Interviewer: The target is the UPF0435 protein lmo1707 from Listeriaceae, with this sequence: MNLETPSQENLNFMLTEITTKLKMVNVGVFENLELDSVDYNALVDIYQLIKRKSTFSPREMQLFAEELRRVRK

The starting design is an 84-residue minibinder: NRAKEIRKKLKSLSPKERRKALANVEFDYNEPGIVPKELVEEYDPSKVTSVEDAANLYAYYADKGDYKKANIMIDVFFKALDAQ

Where do they meet?

Designer: At a mostly helical site. Target M24, V27, V29, F30 and A65 form a nonpolar patch under the binder's fifth helix. Its fourth helix lies by target P58, M61 and Q62, while its first two meet target L63 and the acidic D45, E66 and E67. All structures and outcomes here are computed, and none is confirmed by experiment. Each binder mutant is compared with the parent, the best design up to that point.

Interviewer: What does D63S do in the fourth helix?

Designer: It is predicted to bind far more weakly, so the parent stays. Binder D63 has no steady contact with the target, and the mutant cannot be placed reliably, so the contacts don't explain the loss.

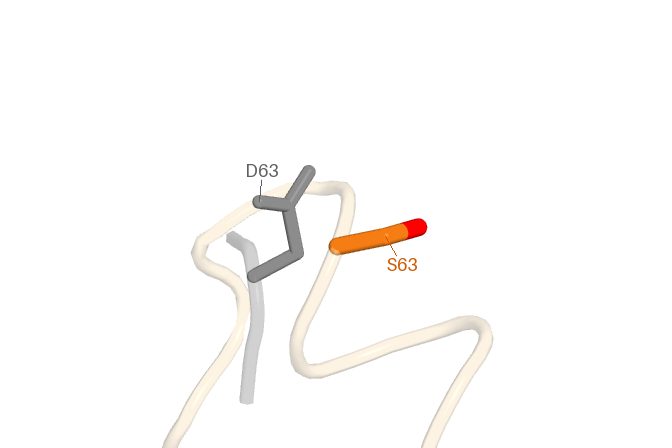
D63S overlaid on the parent's pose, with the old side chain gray and the new one orange; target residues, blue elsewhere, are too distant to appear. Here and below, any dashes link polar atoms that lie close in one sampled model; the text goes by what most predictions agree on, which may be fewer bonds.

Interviewer: What about N30L in a loop, with N71F and F77S in the fifth helix?

Designer: Together they are expected to hurt. In the parent, N30 has no steady partner, N71 hydrogen-bonds to the backbone of target V25, and F77 rests against target A65. Phenylalanine's side chain cannot make that bond, and serine offers little nonpolar surface. Either could matter, but the mutant's placement is uncertain.

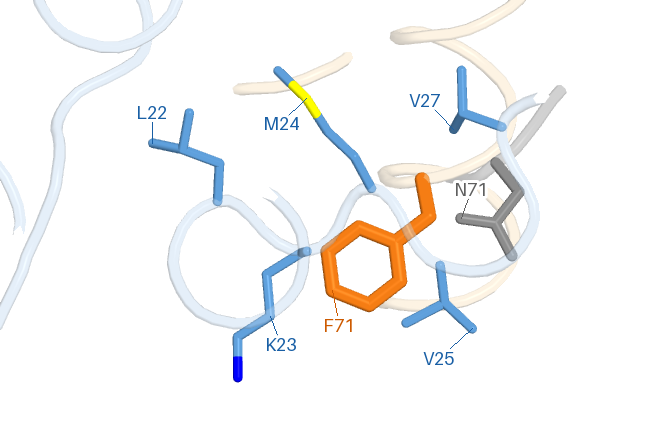
N71F on the parent's pose, near target K23, M24, V25 and V27.

Interviewer: And R19L alone, in the second helix?

Designer: Much weaker binding is predicted, with no dependable model of the complex. Binder R19 lies against target A42 and forms a salt bridge with target D45. Leucine is shorter and uncharged, so losing that pairing is a likely cause.

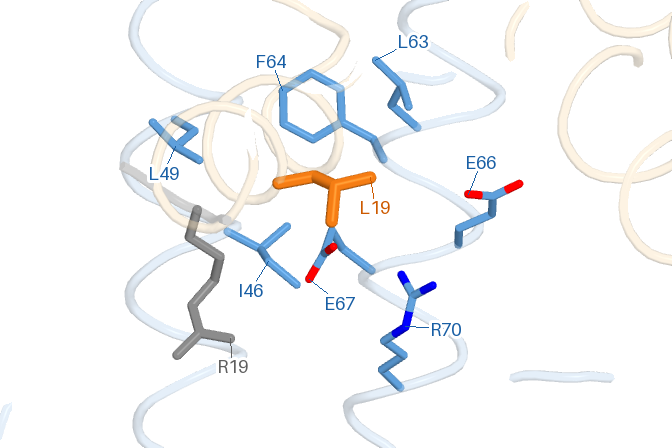
R19L on the parent's pose, among target I46, L49, F64 and E67.

Interviewer: How do N71V and F78V fare in the fifth helix?

Designer: The pair is expected to hurt, and the binding arrangement is unclear. In the parent, F78 nestles among target M24, V29, F30 and A65. Valine probably fills less of that patch, while at binder position 71 it removes a hydrogen-bonding amide. The effects can't be separated.

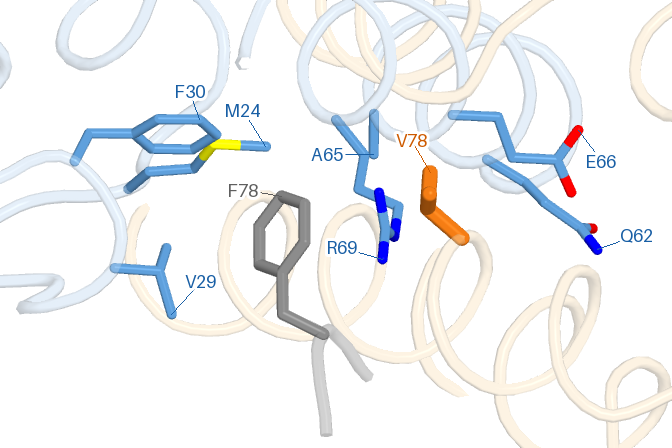
F78V on the parent's pose, facing target M24, V29, F30 and A65.

Interviewer: What happens with L22M in the second helix, plus F27L and Y29R in the following loop?

Designer: Predicted binding is essentially unchanged, and the parent is kept. Binder M22 retains leucine's contacts with target L63 and E67 and adds F64. Binder L27 loses the ring's contact with target L63, but meets R59 and uses its backbone to hydrogen-bond to target S57 and E60. Binder Y29 only grazes the target, and R29 finds no steady partner. Gains and losses may cancel.

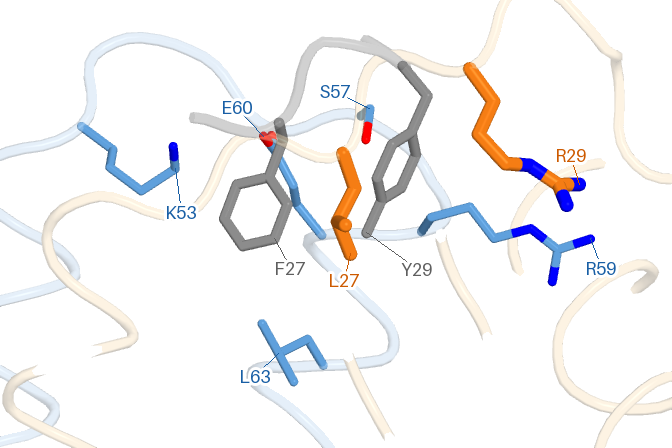
F27L and Y29R beside target S57, R59, E60 and L63.

Interviewer: What of R2K in the first helix, with E52D and Y58L in the fourth?

Designer: This mutant is predicted to bind far more weakly, and its position is unresolved. Of the original residues, only Y58 steadily engages the target, lying against its M61 and hydrogen-bonding to its L22 backbone. Losing the ring and hydroxyl is the natural suspect, though that mutation isn't isolated.

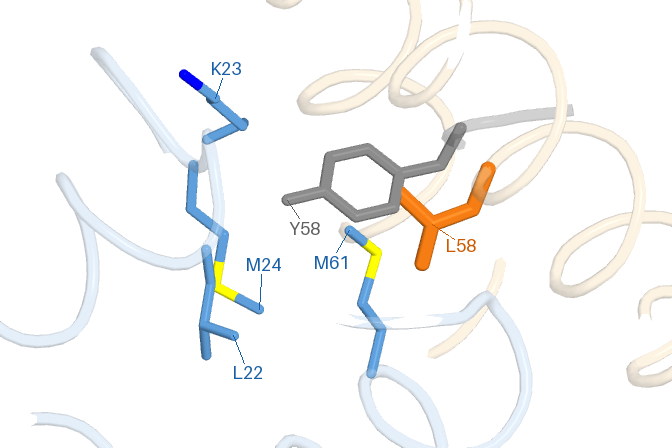
Y58L on the parent's pose, near target L22, K23, M24 and M61.

Interviewer: And the loop mutation N30Y?

Designer: It is expected to hurt. Binder N30 has no lasting target contact, and the mutant has no trustworthy placement, so the cause is unclear.

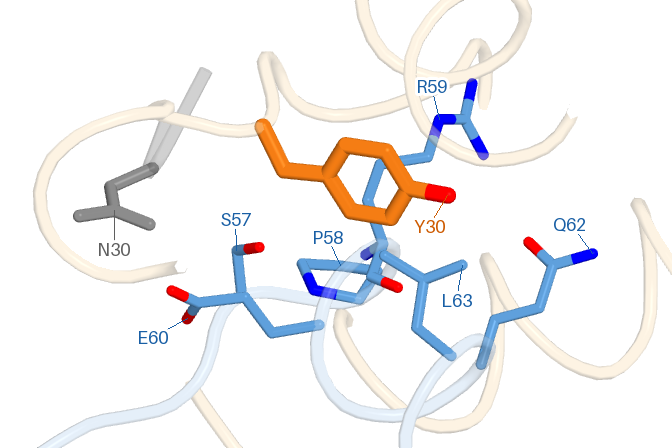
N30Y on the parent's pose, near target S57, P58, R59 and E60.

Interviewer: What does A55E do in the fourth helix?

Designer: The mutant is predicted to bind more tightly and becomes the parent. Alanine touches target Q62, whereas glutamate forms a salt bridge with target R59. Binder R19 also gains a bridge to target E67, although binder Y58 loses its hydrogen bond. Better charge pairing plausibly outweighs the losses.

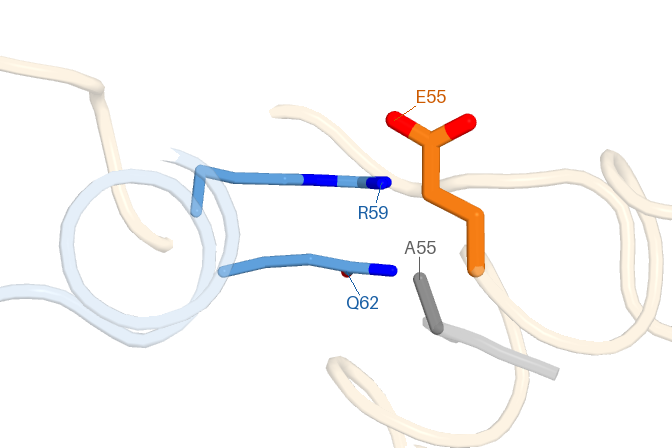
A55E beside target R59 and Q62, with the old binder laid onto the new pose.

Interviewer: How about G33I in a loop, D63S in the fourth helix and I74L in the fifth?

Designer: Together they are expected to help, and all three carry forward. Binder L74 keeps isoleucine's contacts with target M24 and V27 and also reaches A65, so its shape may suit the patch better. Binder positions 33 and 63 only skim the target before and after, while binder Y67 gains contact with target M61. No single mutation earns the credit, but the predicted cost of D63S evidently depends on its context.

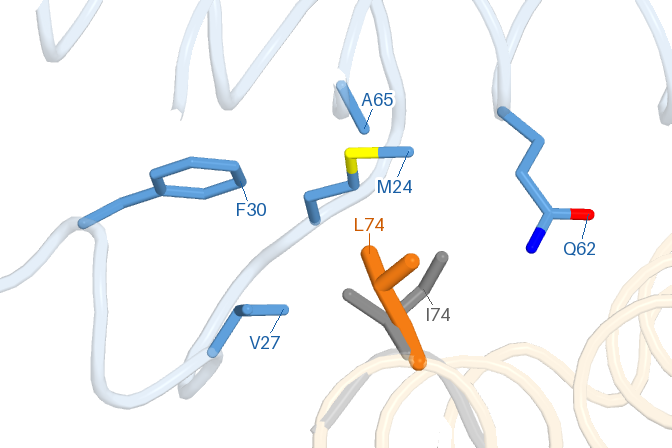
I74L against target M24, V27, F30 and A65.

Interviewer: What about R18Y in the second helix with A62V in the fourth?

Designer: Weaker binding is predicted. Binder R18 forms a salt bridge with target E67 and lies against target R70, despite their like charges. Tyrosine offers just a hydrogen bond to E67. Binder V62 keeps alanine's contact with target P58 and adds M61, which may be too little to compensate.

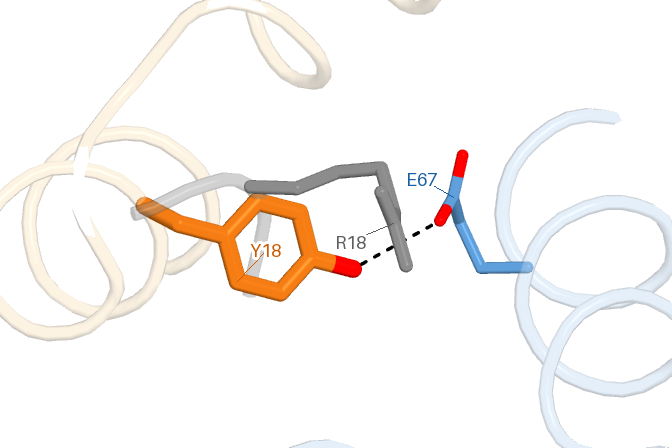
R18Y beside target E67, with the old binder laid onto the new pose.

Interviewer: And Y29P in the loop with E55F in the fourth helix?

Designer: That combination is expected to hurt. In this parent, Y29 rests on target F56 and S57 and hydrogen-bonds to the F56 backbone, whereas proline hardly reaches the surface. Binder F55 keeps glutamate's contact with target Q62 and adds M61, but binder Y58 loses both. The new ring may simply displace a useful neighbor.

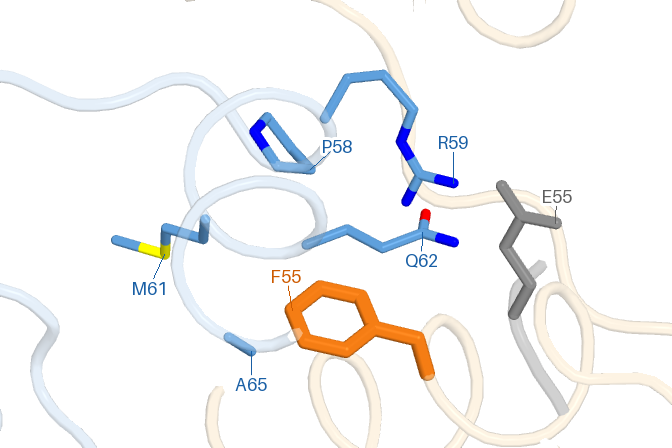
E55F near target R59, M61 and Q62.

Interviewer: What if R19L is paired with E55T?

Designer: It is predicted to bind more weakly. Binder R19 now bridges to target D45 and E67. Leucine still touches both and reaches target I46 and L49, but cannot pair with their charges. Binder T55 only brushes target Q62, where glutamate makes fuller contact. As with R19L alone, nonpolar packing seems a poor substitute for charge.

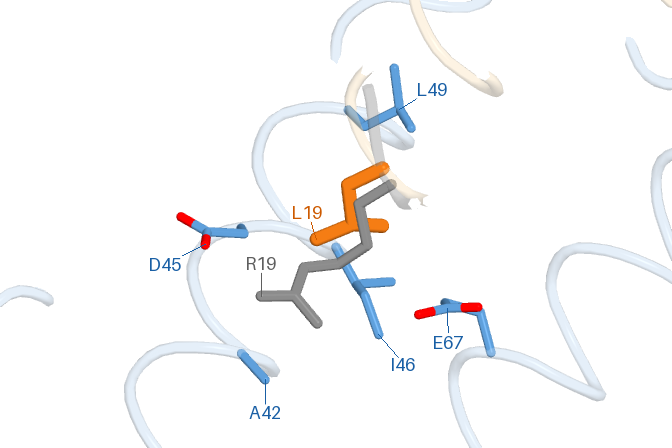
R19L among target D45, I46, L49 and E67.

Interviewer: How does R19K do alongside D75R and D82Y in the fifth helix?

Designer: The set is expected to hurt badly, and no reliable complex emerges. Lysine keeps the charge but lacks arginine's broad hydrogen-bonding tip. In the parent, D75 hydrogen-bonds to the backbone of target G28, and D82 pairs with target R69. Both acids are replaced, so lysine alone can't be blamed.

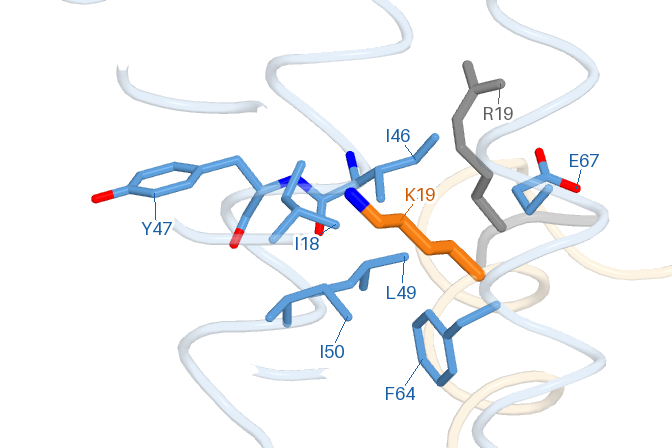
R19K on the parent's pose, near target I46, L49, F64 and E67.

Interviewer: What about R19Y, S63F and F78E?

Designer: Far weaker binding is predicted, with the placement in doubt. Tyrosine cannot make binder R19's salt bridges, and phenylalanine adds bulk where binder S63 grazes target P58. F78E puts a charge where a ring meets target V29, F30 and A65, which is probably costly.

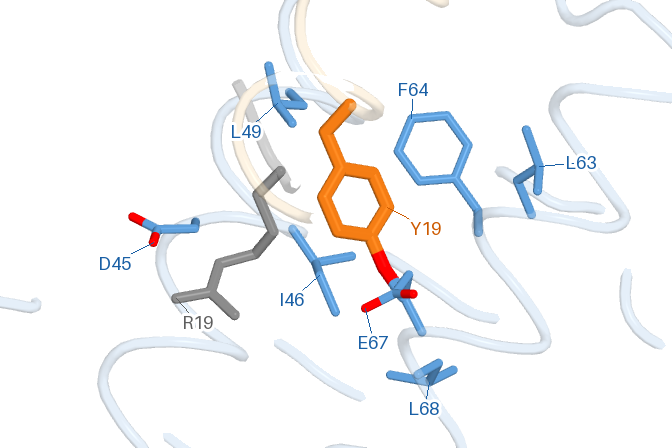
R19Y near target D45, L49, F64 and E67.

Interviewer: And F27R in the loop with Y67Q in the fifth helix?

Designer: They are expected to hurt greatly. In the parent, F27 lies across target R59, E60 and L63, and Y67 against target K23 and M61. Both rings give way to polar chains, and arginine might repel target R59, though the mutant's pose is too uncertain to tell.

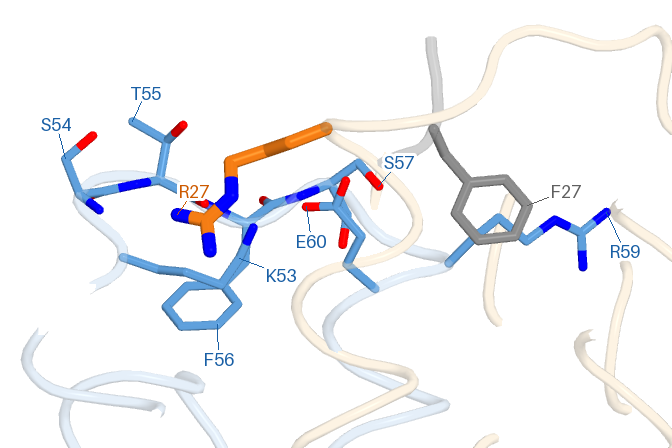
F27R on the parent's pose, near target K53, S57, R59 and E60.

Interviewer: What do P15G, just before the second helix, and D75E in the fifth do?

Designer: This mutant is predicted to bind more tightly and becomes the parent. Locally little changes: glycine, like proline, skims target E67, and glutamate keeps aspartate's contact with target V27 and its bond to the G28 backbone. Elsewhere, binder A23 meets target L49, and binder E55 regains its bridge to target R59, absent in the preceding parent. A subtle resettling may be responsible, arising from either mutation or both.

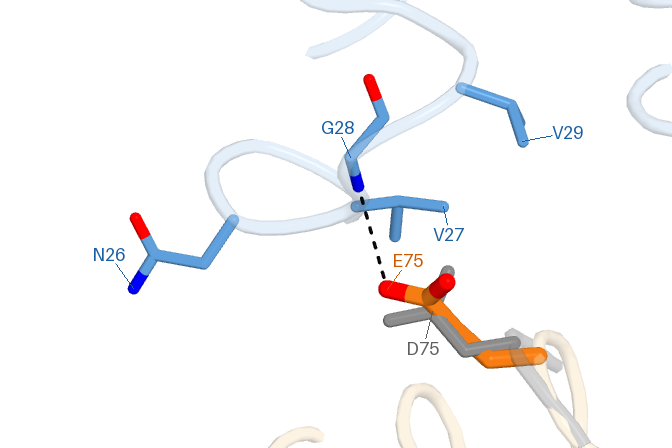
D75E beside target N26, V27, G28 and V29.

Interviewer: How about the neighboring mutations F77I and F78W?

Designer: They are predicted to make binding much weaker. Binder position 77 touches target E66 either way. Tryptophan keeps contact with target V29 and F30, adds M24 and V27, and hydrogen-bonds to the A65 backbone. However, binder R7, R19 and E55 lose their bridges to target E66, E67 and R59, respectively. The larger ring may shift the binder, trading distant charge pairs for local contact.

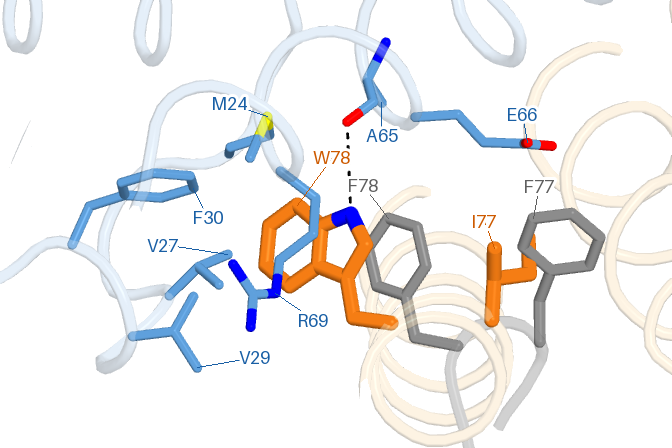
F78W and F77I against target M24, V29, F30, A65 and E66.

Interviewer: What happens with R7K in the first helix, plus R18G and F78R?

Designer: These are expected to hurt severely, leaving no clear binding arrangement. Lysine might preserve binder R7's bridge to target E66, but glycine cannot keep binder R18's bridge to target E67 and may loosen the helix. Arginine also seems ill suited to the nonpolar patch under binder F78.

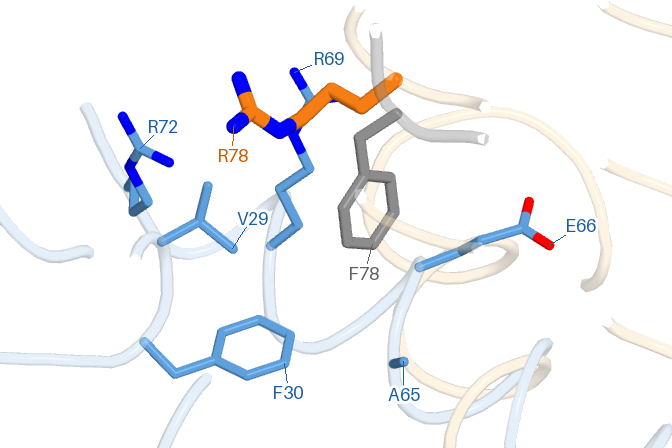
F78R on the parent's pose, near target V29, F30, A65 and R69.

Interviewer: And K16E and R18A in the second helix, with F27Y?

Designer: That mutant is predicted to bind much more weakly and cannot be positioned with confidence. Binder K16 grazes target D45, so glutamate could be repelled. Alanine removes a bridge to target E67, and tyrosine adds a hydroxyl to the ring lying against target R59 and L63. Their separate shares are unknown.

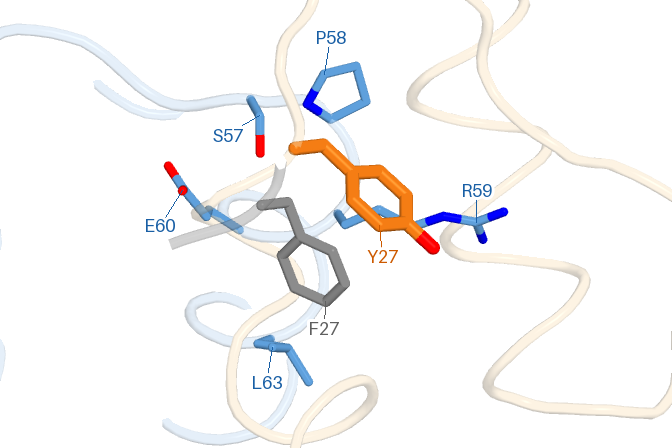
F27Y on the parent's pose, near target R59, E60 and L63.

Interviewer: Which design comes out best overall?

Designer: The one carrying P15G, G33I, A55E, D63S, I74L and D75E. Its interface is modelled with confidence, and it is predicted to bind far more tightly than the start: NRAKEIRKKLKSLSGKERRKALANVEFDYNEPIIVPKELVEEYDPSKVTSVEDAENLYAYYASKGDYKKANIMLEVFFKALDAQ

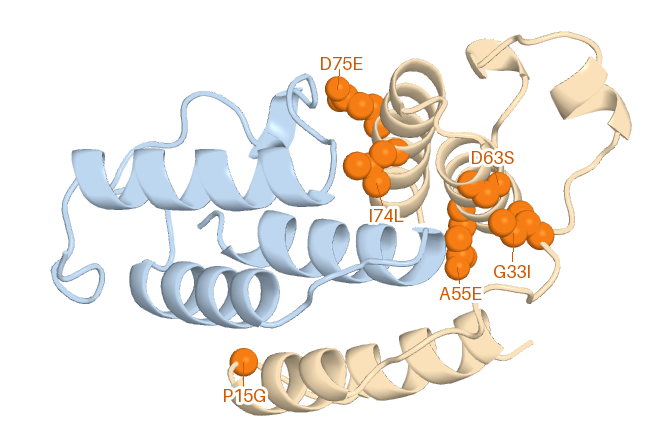
The whole final complex, with the target pale blue, the binder pale orange and side chains that differ from the start as orange spheres.

Interviewer: So what does this target want from a binder?

Designer: The predictions favor snug nonpolar packing flanked by matched charges. Binder R7, R18 and R19 supply arginines for target E66, E67 and D45, while binder E55 and D82 supply acids for target R59 and R69. Single mutations support positions 19 and 55 most directly; the rest is inferred from contacts and combinations.

On the target's nonpolar patch, the favored binder has leucine at 74 and phenylalanine at 78, with its N71 and E75 hydrogen-bonding to the nearby target backbone. Its Y58 and Y67 cover target M61, and a nonpolar residue at binder position 27 lies by target R59.

The predictions argue against removing those charges or tyrosine rings, or putting a bulky residue at binder position 30. Every mutant that makes binder F78 smaller, larger or charged is also expected to bind more weakly, though each carries other mutations. Extra local contact appears to be a poor bargain when it costs salt bridges elsewhere.